Fitting an antibody Fv to a bacterial nuclease

A surface that mixes oily and charged groups poses a chemical problem: a binder must cover the hydrocarbon while giving buried polar groups partners to replace water. Our target, a nuclease from a Gammaproteobacteria bacterium (possibly a single domain of it), presents such a mixture across helices, strands and loops. Every structure and every effect on binding described here comes from computation, with nothing measured.

Target sequence: MLAKSIYKIEAVKNIYSGDDLILLLDLGHDGLYRLTRCRLVGVDAPSTFNNDNEEAINLKNFVSKALNSSSDAYVEVSSYLNNSWLVTLYTKDKETQAYISLNQVLINNGYVFNKRPR

Starting Fv: VH: QVQLVQSGGEVKKPGASVKVSCKASGYDIEFYYLSWVRQAPGQGLEWMGWIYPGLRKTNYEQKFQGRVTMTTDTSTGTAYMELRSLTSDDTAVYYCARSLYGSNPGGDIGGMDVWGQGTTVTVSS VL: DIQLTQSPDSLAVSLGERATINCKSSQSLYDSTFGKDALAWYQQKPGQPPKLLIYWASTRYSGVPDRFSGSGSGTDFTLTISSLQAEDVAVYYCQQDYSNPWTFGGGTKVDIK

Backbone model:
Amino acid sequence: MLAKSIYKIEAVKNIYSGDDLILLLDLGHDGLYRLTRCRLVGVDAPSTFNNDNEEAINLKNFVSKALNSSSDAYVEVSSYLNNSWLVTLYTKDKETQAYISLNQVLINNGYVFNKRPR
Amino acid sequence: QVQLVQSGGEVKKPGASVKVSCKASGYDIEFYYLSWVRQAPGQGLEWMGWIYPGLRKTNYEQKFQGRVTMTTDTSTGTAYMELRSLTSDDTAVYYCARSLYGSNPGGDIGGMDVWGQGTTVTVSS
Amino acid sequence: DIQLTQSPDSLAVSLGERATINCKSSQSLYDSTFGKDALAWYQQKPGQPPKLLIYWASTRYSGVPDRFSGSGSGTDFTLTISSLQAEDVAVYYCQQDYSNPWTFGGGTKVDIK
């Protein structure tokens, strides 16, 4: 359980897969940033490692485009694990100005550990 | 300005196919569901399926499985719905409609908020 | 599949009076992830595409007049027009996007008495 853990995304450093990223997070102390490996909570993305990669690469590119085309993005941290943080990614939709959970978009489209109808 | 502009009406014979286009402008189609909804004369709205272009996902209502194909050309922002093996029961106005579906602390958006003008398909012998 | 049953099929209401349209779902539309019911309402006038009025059961879409309100939860939903105007003559549809396949109610025609 975490009391508060919302951080603005300053930069995207790497995207390894649809649910595995390295982000530069603004820790809110005026010039304090953390390079953080983030995993998307609730999301099970296919690996980009092996030969049936077209869906995995498309998903990685989708996440990249979503982050790069958003003027404002942040994470909400669910767990601080040793080598990665479990997070929810929020991007701002340009037209509606609403923040959209990228995790939920992926979940709704079947990228889950245990598939559920949506 | 967000809009969906559909191709013109068509008259088809039974057994033929129809392919209706839906040109999106003012937004990026890769981040929205696009549904196809039809309405037979004097009847209610019937959901046919959706496509989520950015993830290359589709979901078709079972009635149309095997007869419908929904695709997009993301370079032009155009969606297509092809319905095969037409019968007189397929005579309807066909709409494309977008929706955004997501959870966020700053605003919840749902529903099909932008609709195309409709494309009348008439199937007659 | 989720079936949506609207009642009544048609309704005649005097100008300035309240119109009430019901939508009953064959199963709960409550989405625990969003904490809201995945139910929308649309207005359709002859020769026009539908227009979104209400989503998440009770949230008014941008530009929709205050006289339109949505209520209900779980399986029972209501669209209310608090003071019917002449331009409100239309067919009204409920729709769920809780689960695939997405489905519409059968529609309710609203006329001036």
């Amino acid at each position: 359980m975490l009391a508060k853990s919302i951080y603005k995304i300053e930069a995207v450093k790497n995207i390894y897969s649809g649910d595995d990223l390295i982000l530069l997070l603004d820790l809110g102390h005026d010039g304090l940033y953390r390079l953080t490996r983030c995993r998307l909570v609730g999301v099970d993305a296919p690996s980009t490692f092996n030969n049936d990669n077209e869906e995995a690469i498309n998903l990685k590119n989708f996440v990249s485009k979503a982050l790069n085309s958003s003027s404002d993005a942040y994470v909400e941290v669910s767990s601080y694990l040793n080598n990665s943080w479990l997070v929810t990614l929020y991007t701002k939709d340009k037209e509606t100005q609403a923040y959209i959970s990228l995790n939920q978009v992926l979940i709704n489209n079947g990228y889950v550990f245990n598939k559920r109808p949506r | 300005q967000v809009q969906l502009v559909q191709s013109g009406g068509e008259v088809k014979k039974p057994g033929a196919s129809v392919k209706v286009s839906c040109k999106a402008s003012g937004y990026d189609i890769e981040f929205y569901y696009l549904s196809w909804v039809r309405q037979a004369p004097g009847q209610g709205l019937e959901w046919m399926g959706w496509i989520y272009p950015g993830l290359r996902k589709t979901n078709y209502e079972q009635k149309f499985q095997g007869r419908v194909t929904m695709t997009t050309d993301t370079s032009t922002g155009t969606a297509y719905m092809e319905l095969r093996s037409l019968t007189s029961d397929d005579t309807a106005v066909y709409y494309c409609a977008r929706s955004l579906y997501g959870s966020n602390p700053g605003g919840d958006i749902g529903g099909m908020d932008v609709w195309g003008q409709g494309t009348t398909v008439t199937v007659s012998s | 599949d989720i079936q949506l049953t609207q009642s009544p099929d048609s309704l005649a209401v005097s100008l300035g009076e309240r119109a009430t349209i019901n939508c009953k779902s064959s199963q709960s539309l409550y989405d625990s992830t969003f904490g809201k019911d995945a139910l929308a309402w649309y207005q359709q006038k002859p020769g026009q595409p539908p227009k979104l009025l209400i989503y998440w059961a009770s949230t008014r879409y941008s530009g929709v007049p205050d006289r339109f309100s949505g209520s209900g939860s779980g399986t029972d939903f209501t669209l209310t027009i608090s003071s019917l105007q002449a331009e409100d003559v239309a067919v009204y549809y409920c729709q769920q996007d809780y689960s695939n396949p997405w489905t519409f109610g059968g529609g309710t025609k609203v006329d001036i008495k």

Binder residues carry H: or L: for the heavy or light chain, and target residues have no prefix. Numbering is sequential along each chain. Each trial mutates the template, meaning the best design so far.

Trial 1 is H:Lys57Phe + L:Tyr98Ser. The lysine, in CDR-H2, forms a salt bridge with Glu55 and lies against Asn109 and Tyr111, while the CDR-L3 tyrosine hydrogen-bonds to Arg118 through its backbone. Predicted binding gives a large advantage to the template. The variant cannot be placed reliably on the target. Phenylalanine cannot pair with Glu55, a plausible cost, but either mutation could be responsible.

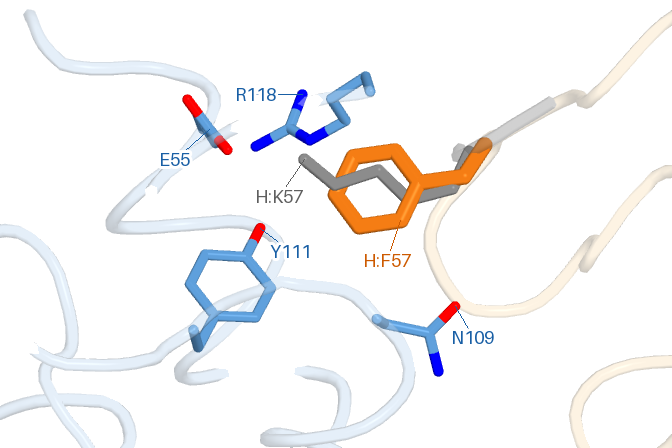
H:Lys57Phe with target Glu55, Asn109, Tyr111 and Arg118, showing the old side chain in gray, the new in orange and the target's residues in blue. These views use one predicted model apiece and draw its polar contacts as dashes; only those that persist from model to model count as bonds in the text.

Trial 2, H:Tyr52Glu, replaces a CDR-H2 ring resting on Phe62, Val105 and Asn109. Modelled binding is severely impaired, and no dependable arrangement of the complex emerges. The likely reason is that this largely nonpolar helical patch suits a broad ring and offers little to compensate a buried carboxylate.

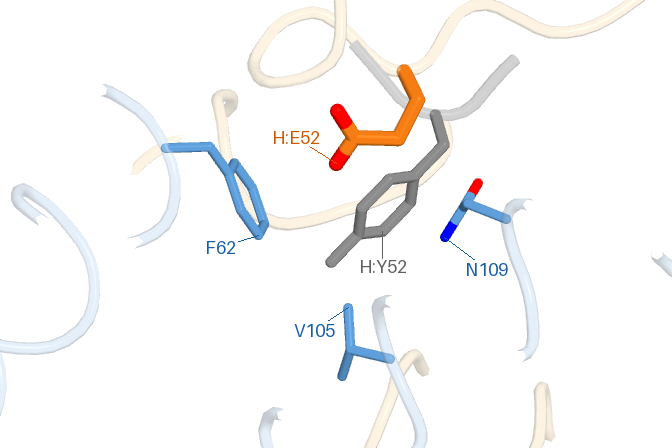
H:Tyr52Glu with target Phe62, Val105 and Asn109.

Trial 3 is H:Arg56Gly + L:Tyr98Leu. The CDR-H2 arginine lies along Asn58 and hydrogen-bonds to it, and the tyrosine has its backbone bond to Arg118. Predicted affinity is greatly reduced. Neither new residue keeps a consistent contact, H:Gly54 loses its bond to Asn58, and H:Leu55 leaves Leu106 and Tyr111. Removing the arginine may loosen the loop, though the light-chain mutation could also contribute.

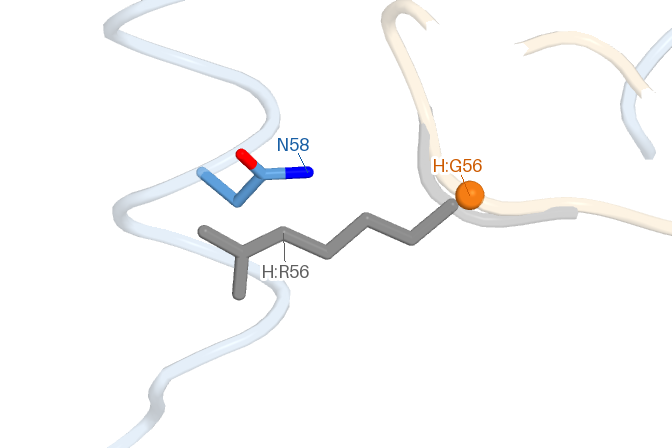
H:Arg56Gly with target Asn58.

Trial 4 is H:Tyr101His + L:Ser99Val. The CDR-H3 tyrosine leans on Asn108 and hydrogen-bonds to Arg118, which the CDR-L3 serine only grazes. The variant is predicted to perform better than the template, and both mutations are carried forward. The histidine merely brushes Asn108, the valine has no lasting contact, and H:Leu55 loses Tyr111. These contacts do not explain the gain, and neither mutation can be credited alone.

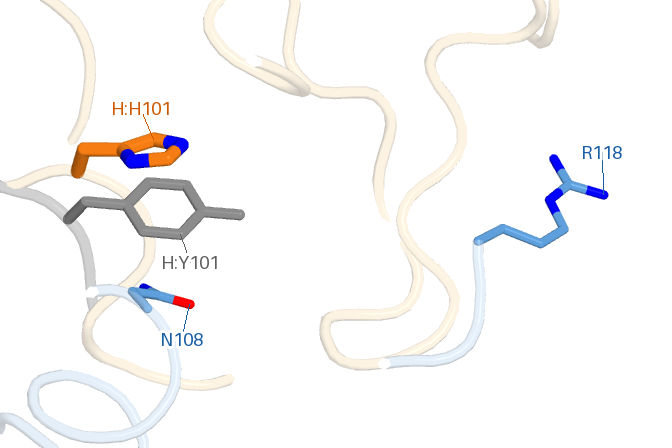
H:Tyr101His with target Asn108 and Arg118.

Trial 5, H:Arg98Lys, changes a residue at the base of CDR-H3 that forms a salt bridge with Glu95. This binder is expected to bind less avidly than the template. Lysine keeps the bridge, but H:Asp113 now sits near the like-charged Glu95, and the H:Leu100 contact with Ile100 disappears, despite new contacts with Asp93 and Thr96. Arginine's broad guanidinium group may organize this acidic neighborhood better than a compact amine.

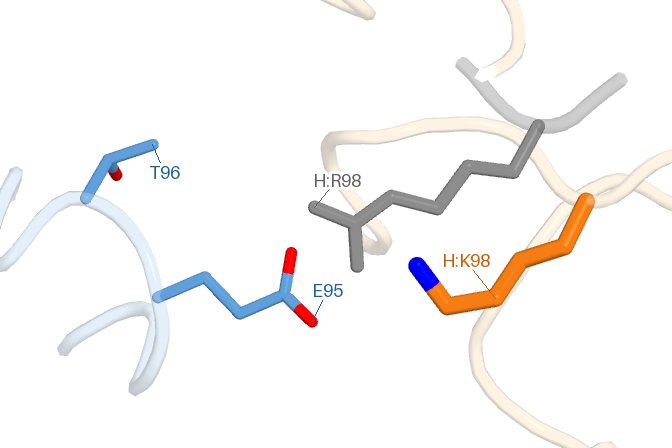
H:Arg98Lys with target Glu95 and Thr96.

Trial 6 is H:Tyr32Phe + H:Tyr52Leu. The first tyrosine, in CDR-H1, touches and hydrogen-bonds to Asp93, and the second covers Phe62 and Val105. The computed comparison strongly favors the template, and the variant's position on the target is uncertain. One mutation removes a hydroxyl and the other an aromatic ring. Their effects cannot be separated, although a need for the ring at H:52 would also fit trial 2.

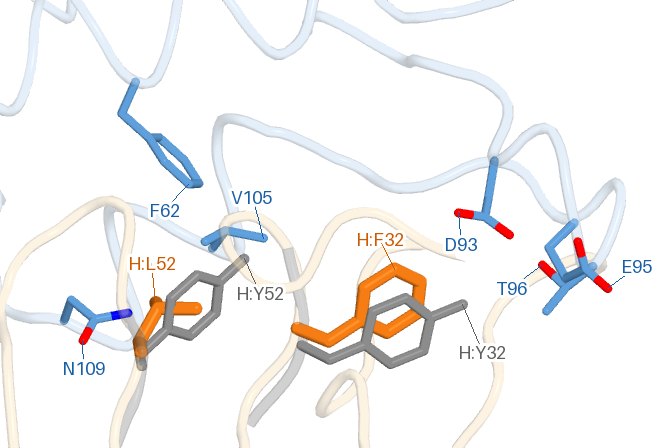
H:Tyr32Phe + H:Tyr52Leu with target Phe62, Asp93, Glu95, Val105 and Asn109.

Trial 7, L:Ser28Asp, adds a charge at a CDR-L1 position with no regular target contact. Binding is predicted to be impaired. The aspartate finds no partner either, and H:Leu55 regains Tyr111, so the contacts leave the loss unexplained.

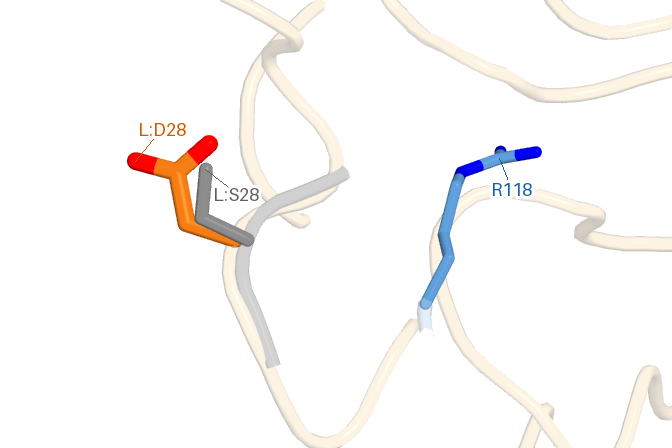
L:Ser28Asp with target Arg118.

Trial 8, H:Pro105Ser, replaces a CDR-H3 proline that just reaches Tyr90. Predicted affinity improves, and this variant becomes the template. The new serine rests against Tyr99, a contact that H:Asn104 gives up, while H:Ser103 gains Tyr90 and a backbone-to-backbone hydrogen bond with Tyr99. Elsewhere H:Leu55 reaches Leu59 and H:Tyr33 loses its bond to Asn109. Proline restricts the backbone, so removing it probably lets the loop settle along the target's strand.

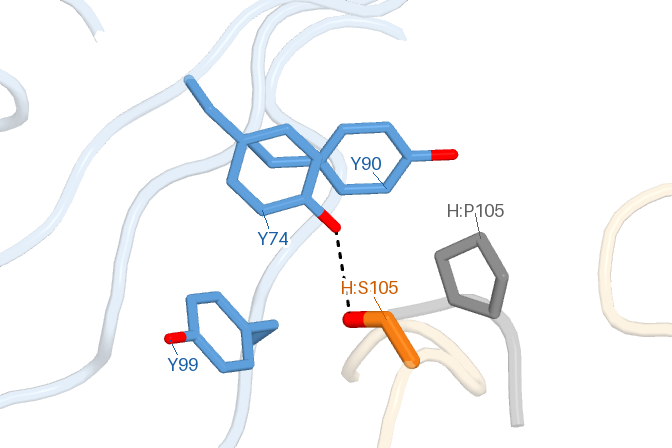
H:Pro105Ser with target Tyr74, Tyr90 and Tyr99, the old binder laid onto the new pose.

Trial 9 is H:Phe31Leu + H:Ser103Ala. The CDR-H1 phenylalanine sits on Phe62, Lys65 and Ala66. The serine nestles among Tyr90, Tyr99 and Ile100, hydrogen-bonding to the Tyr99 backbone. In the model, the variant performs far worse than the template. Leucine keeps the phenylalanine's partners, but alanine leaves the strand and only skims Asn108 as the binder shifts. The contacts point toward the lost serine hydroxyl, though this trial alone cannot establish that.

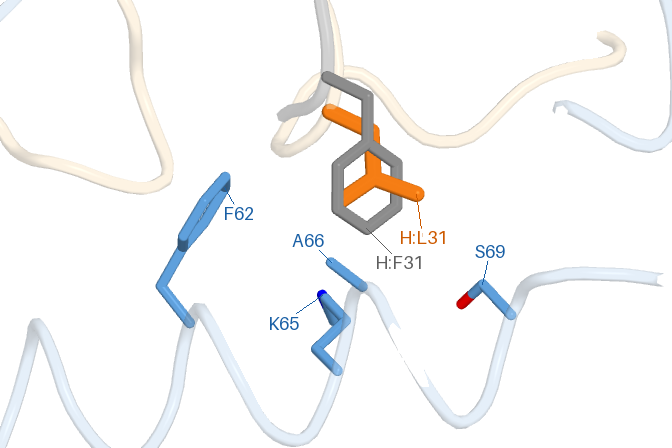
H:Phe31Leu with target Phe62, Lys65, Ala66 and Ser69.

Trial 10 is H:Tyr32Pro + L:Phe34Val. The tyrosine now hydrogen-bonds to Asp93 and Glu95, and the CDR-L1 phenylalanine lies against Gln104. Computation suggests less avid binding than the template's. Neither replacement stays in touch with the target, and H:Leu100 and H:Ser103 lose Ile100 and Tyr90, respectively. Both new side chains are probably too short, and proline cannot donate a hydrogen bond, but their shares of the loss are unknown.

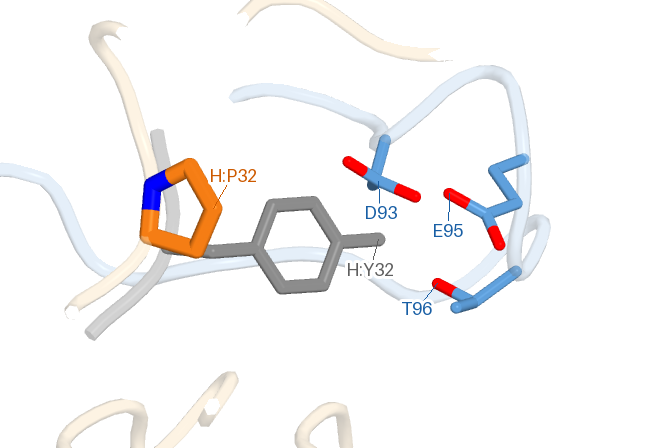
H:Tyr32Pro with target Asp93, Glu95 and Thr96.

Trial 11 is H:Lys57Tyr + L:Thr33Tyr. The lysine pairs with Glu55 beside Asn109 and Tyr111, and the CDR-L1 threonine touches Gln104. The predicted advantage lies with the template. H:Tyr57 meets Asn109 and Gly110 and L:Tyr33 hydrogen-bonds to Thr88, but the binder moves and CDR-H2 loses its bonds to Asn58. As in trial 1, a ring replaces the salt bridge, which suggests that the charge matters, though again a second mutation clouds the inference.

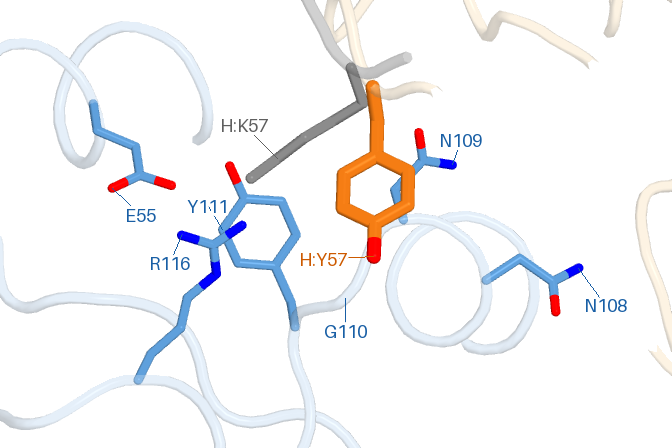
H:Lys57Tyr with target Glu55, Asn109, Gly110 and Tyr111.

Trial 12 is H:Phe31Ile + H:Gly102Ser. The phenylalanine covers Phe62, Lys65 and Ala66, while the CDR-H3 glycine lightly meets Tyr99. Computed binding is badly impaired, with no trustworthy placement of the binder. Isoleucine's branch near the backbone may fit poorly, or the loop may need glycine's freedom beside H:Ser103.

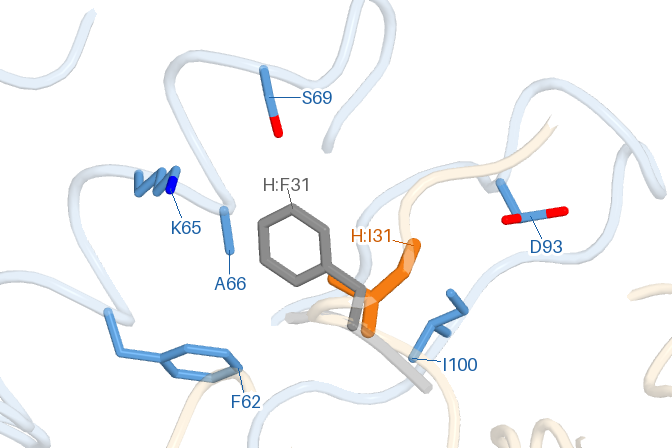
H:Phe31Ile with target Phe62, Lys65, Ala66 and Ser69.

Trial 13, H:Arg56Asp, reverses the charge of a residue that now forms a salt bridge with Glu54 as well as bonding to Asn58. Expected affinity is reduced. Aspartate holds no contact, and, as in trial 3, H:Gly54 loses Asn58 and H:Leu55 loses Leu106. Since glycine and aspartate bring these same losses, arginine's reach and hydrogen bonding probably steady the loop, with repulsion from Glu54 a possible added cost here.

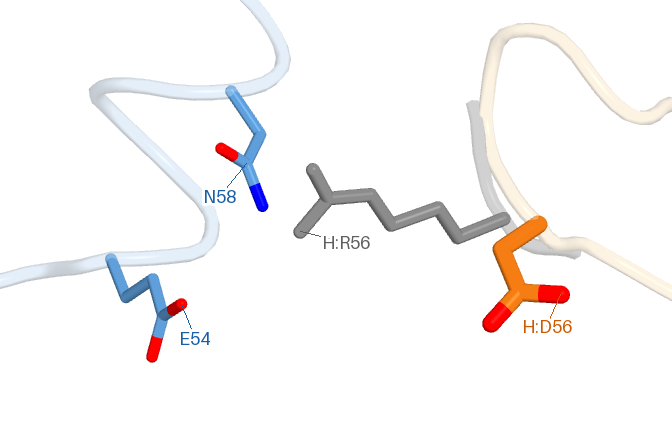
H:Arg56Asp with target Glu54 and Asn58.

Trial 14 makes H:Phe31Leu alone, replacing the ring on Phe62, Lys65 and Ala66. Its predicted performance is on par with the template, which is retained. Leucine keeps Phe62 and Ala66, and new hydrogen bonds to Asn108 and Asn109 elsewhere may offset those lost at Asn58. Aromaticity thus seems optional here, and the large loss in trial 9 likely comes from H:Ser103Ala, alone or in combination.

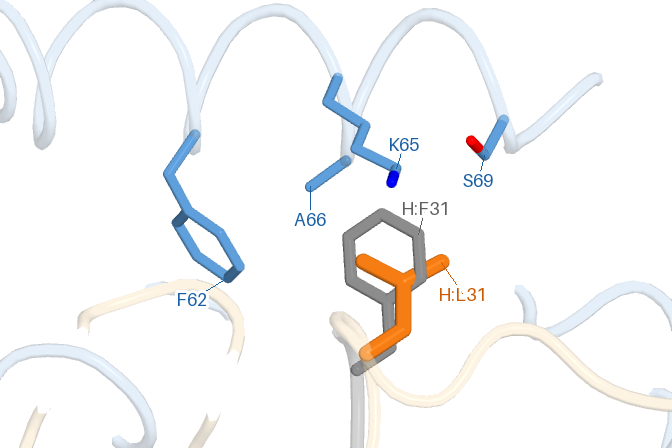
H:Phe31Leu with target Phe62, Lys65, Ala66 and Ser69.

The best design is that of trial 8, carrying H:Tyr101His + H:Pro105Ser + L:Ser99Val. It has a confidently modelled interface and is predicted to bind far better than the starting Fv.

Final Fv: VH: QVQLVQSGGEVKKPGASVKVSCKASGYDIEFYYLSWVRQAPGQGLEWMGWIYPGLRKTNYEQKFQGRVTMTTDTSTGTAYMELRSLTSDDTAVYYCARSLHGSNSGGDIGGMDVWGQGTTVTVSS VL: DIQLTQSPDSLAVSLGERATINCKSSQSLYDSTFGKDALAWYQQKPGQPPKLLIYWASTRYSGVPDRFSGSGSGTDFTLTISSLQAEDVAVYYCQQDYVNPWTFGGGTKVDIK

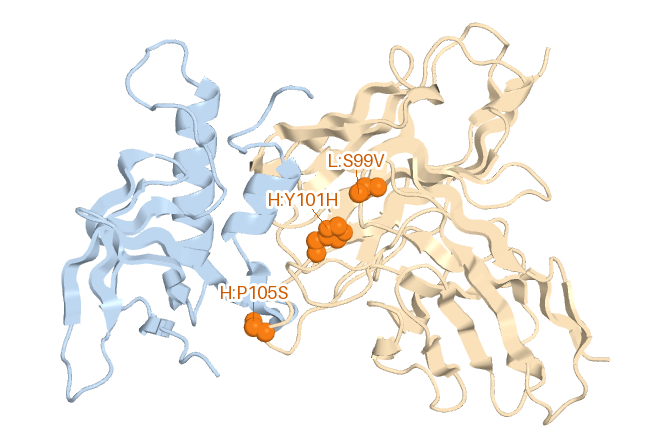
The whole final complex, with the target pale blue, the binder pale orange and side chains that differ from the start as orange spheres.

The predictions favor an interface carried mainly by the heavy chain. The helical patch around Phe62 takes nonpolar cover: tyrosine at H:52, leucine at H:55, and phenylalanine or leucine at H:31. Charges line its edges, with H:Arg56 and H:Lys57 facing Glu54 and Glu55, and the untested H:Asp28 and H:Glu30 facing Lys65. Near Asp93 and Glu95, the favored partners are H:Tyr32 and arginine, in preference to lysine, at H:98. The Tyr99 strand suits a small hydrogen-bonding residue at H:103, with serine over proline at H:105. The light chain adds contact with Gln104 through L:Thr33 and L:Phe34.

The predictions argue against acids at H:52, H:56 and L:28, and against removing the hydroxyl at H:103. With less certainty, since those mutations come in pairs, they also discourage aromatic rings at H:57 and the loss of tyrosine at H:32.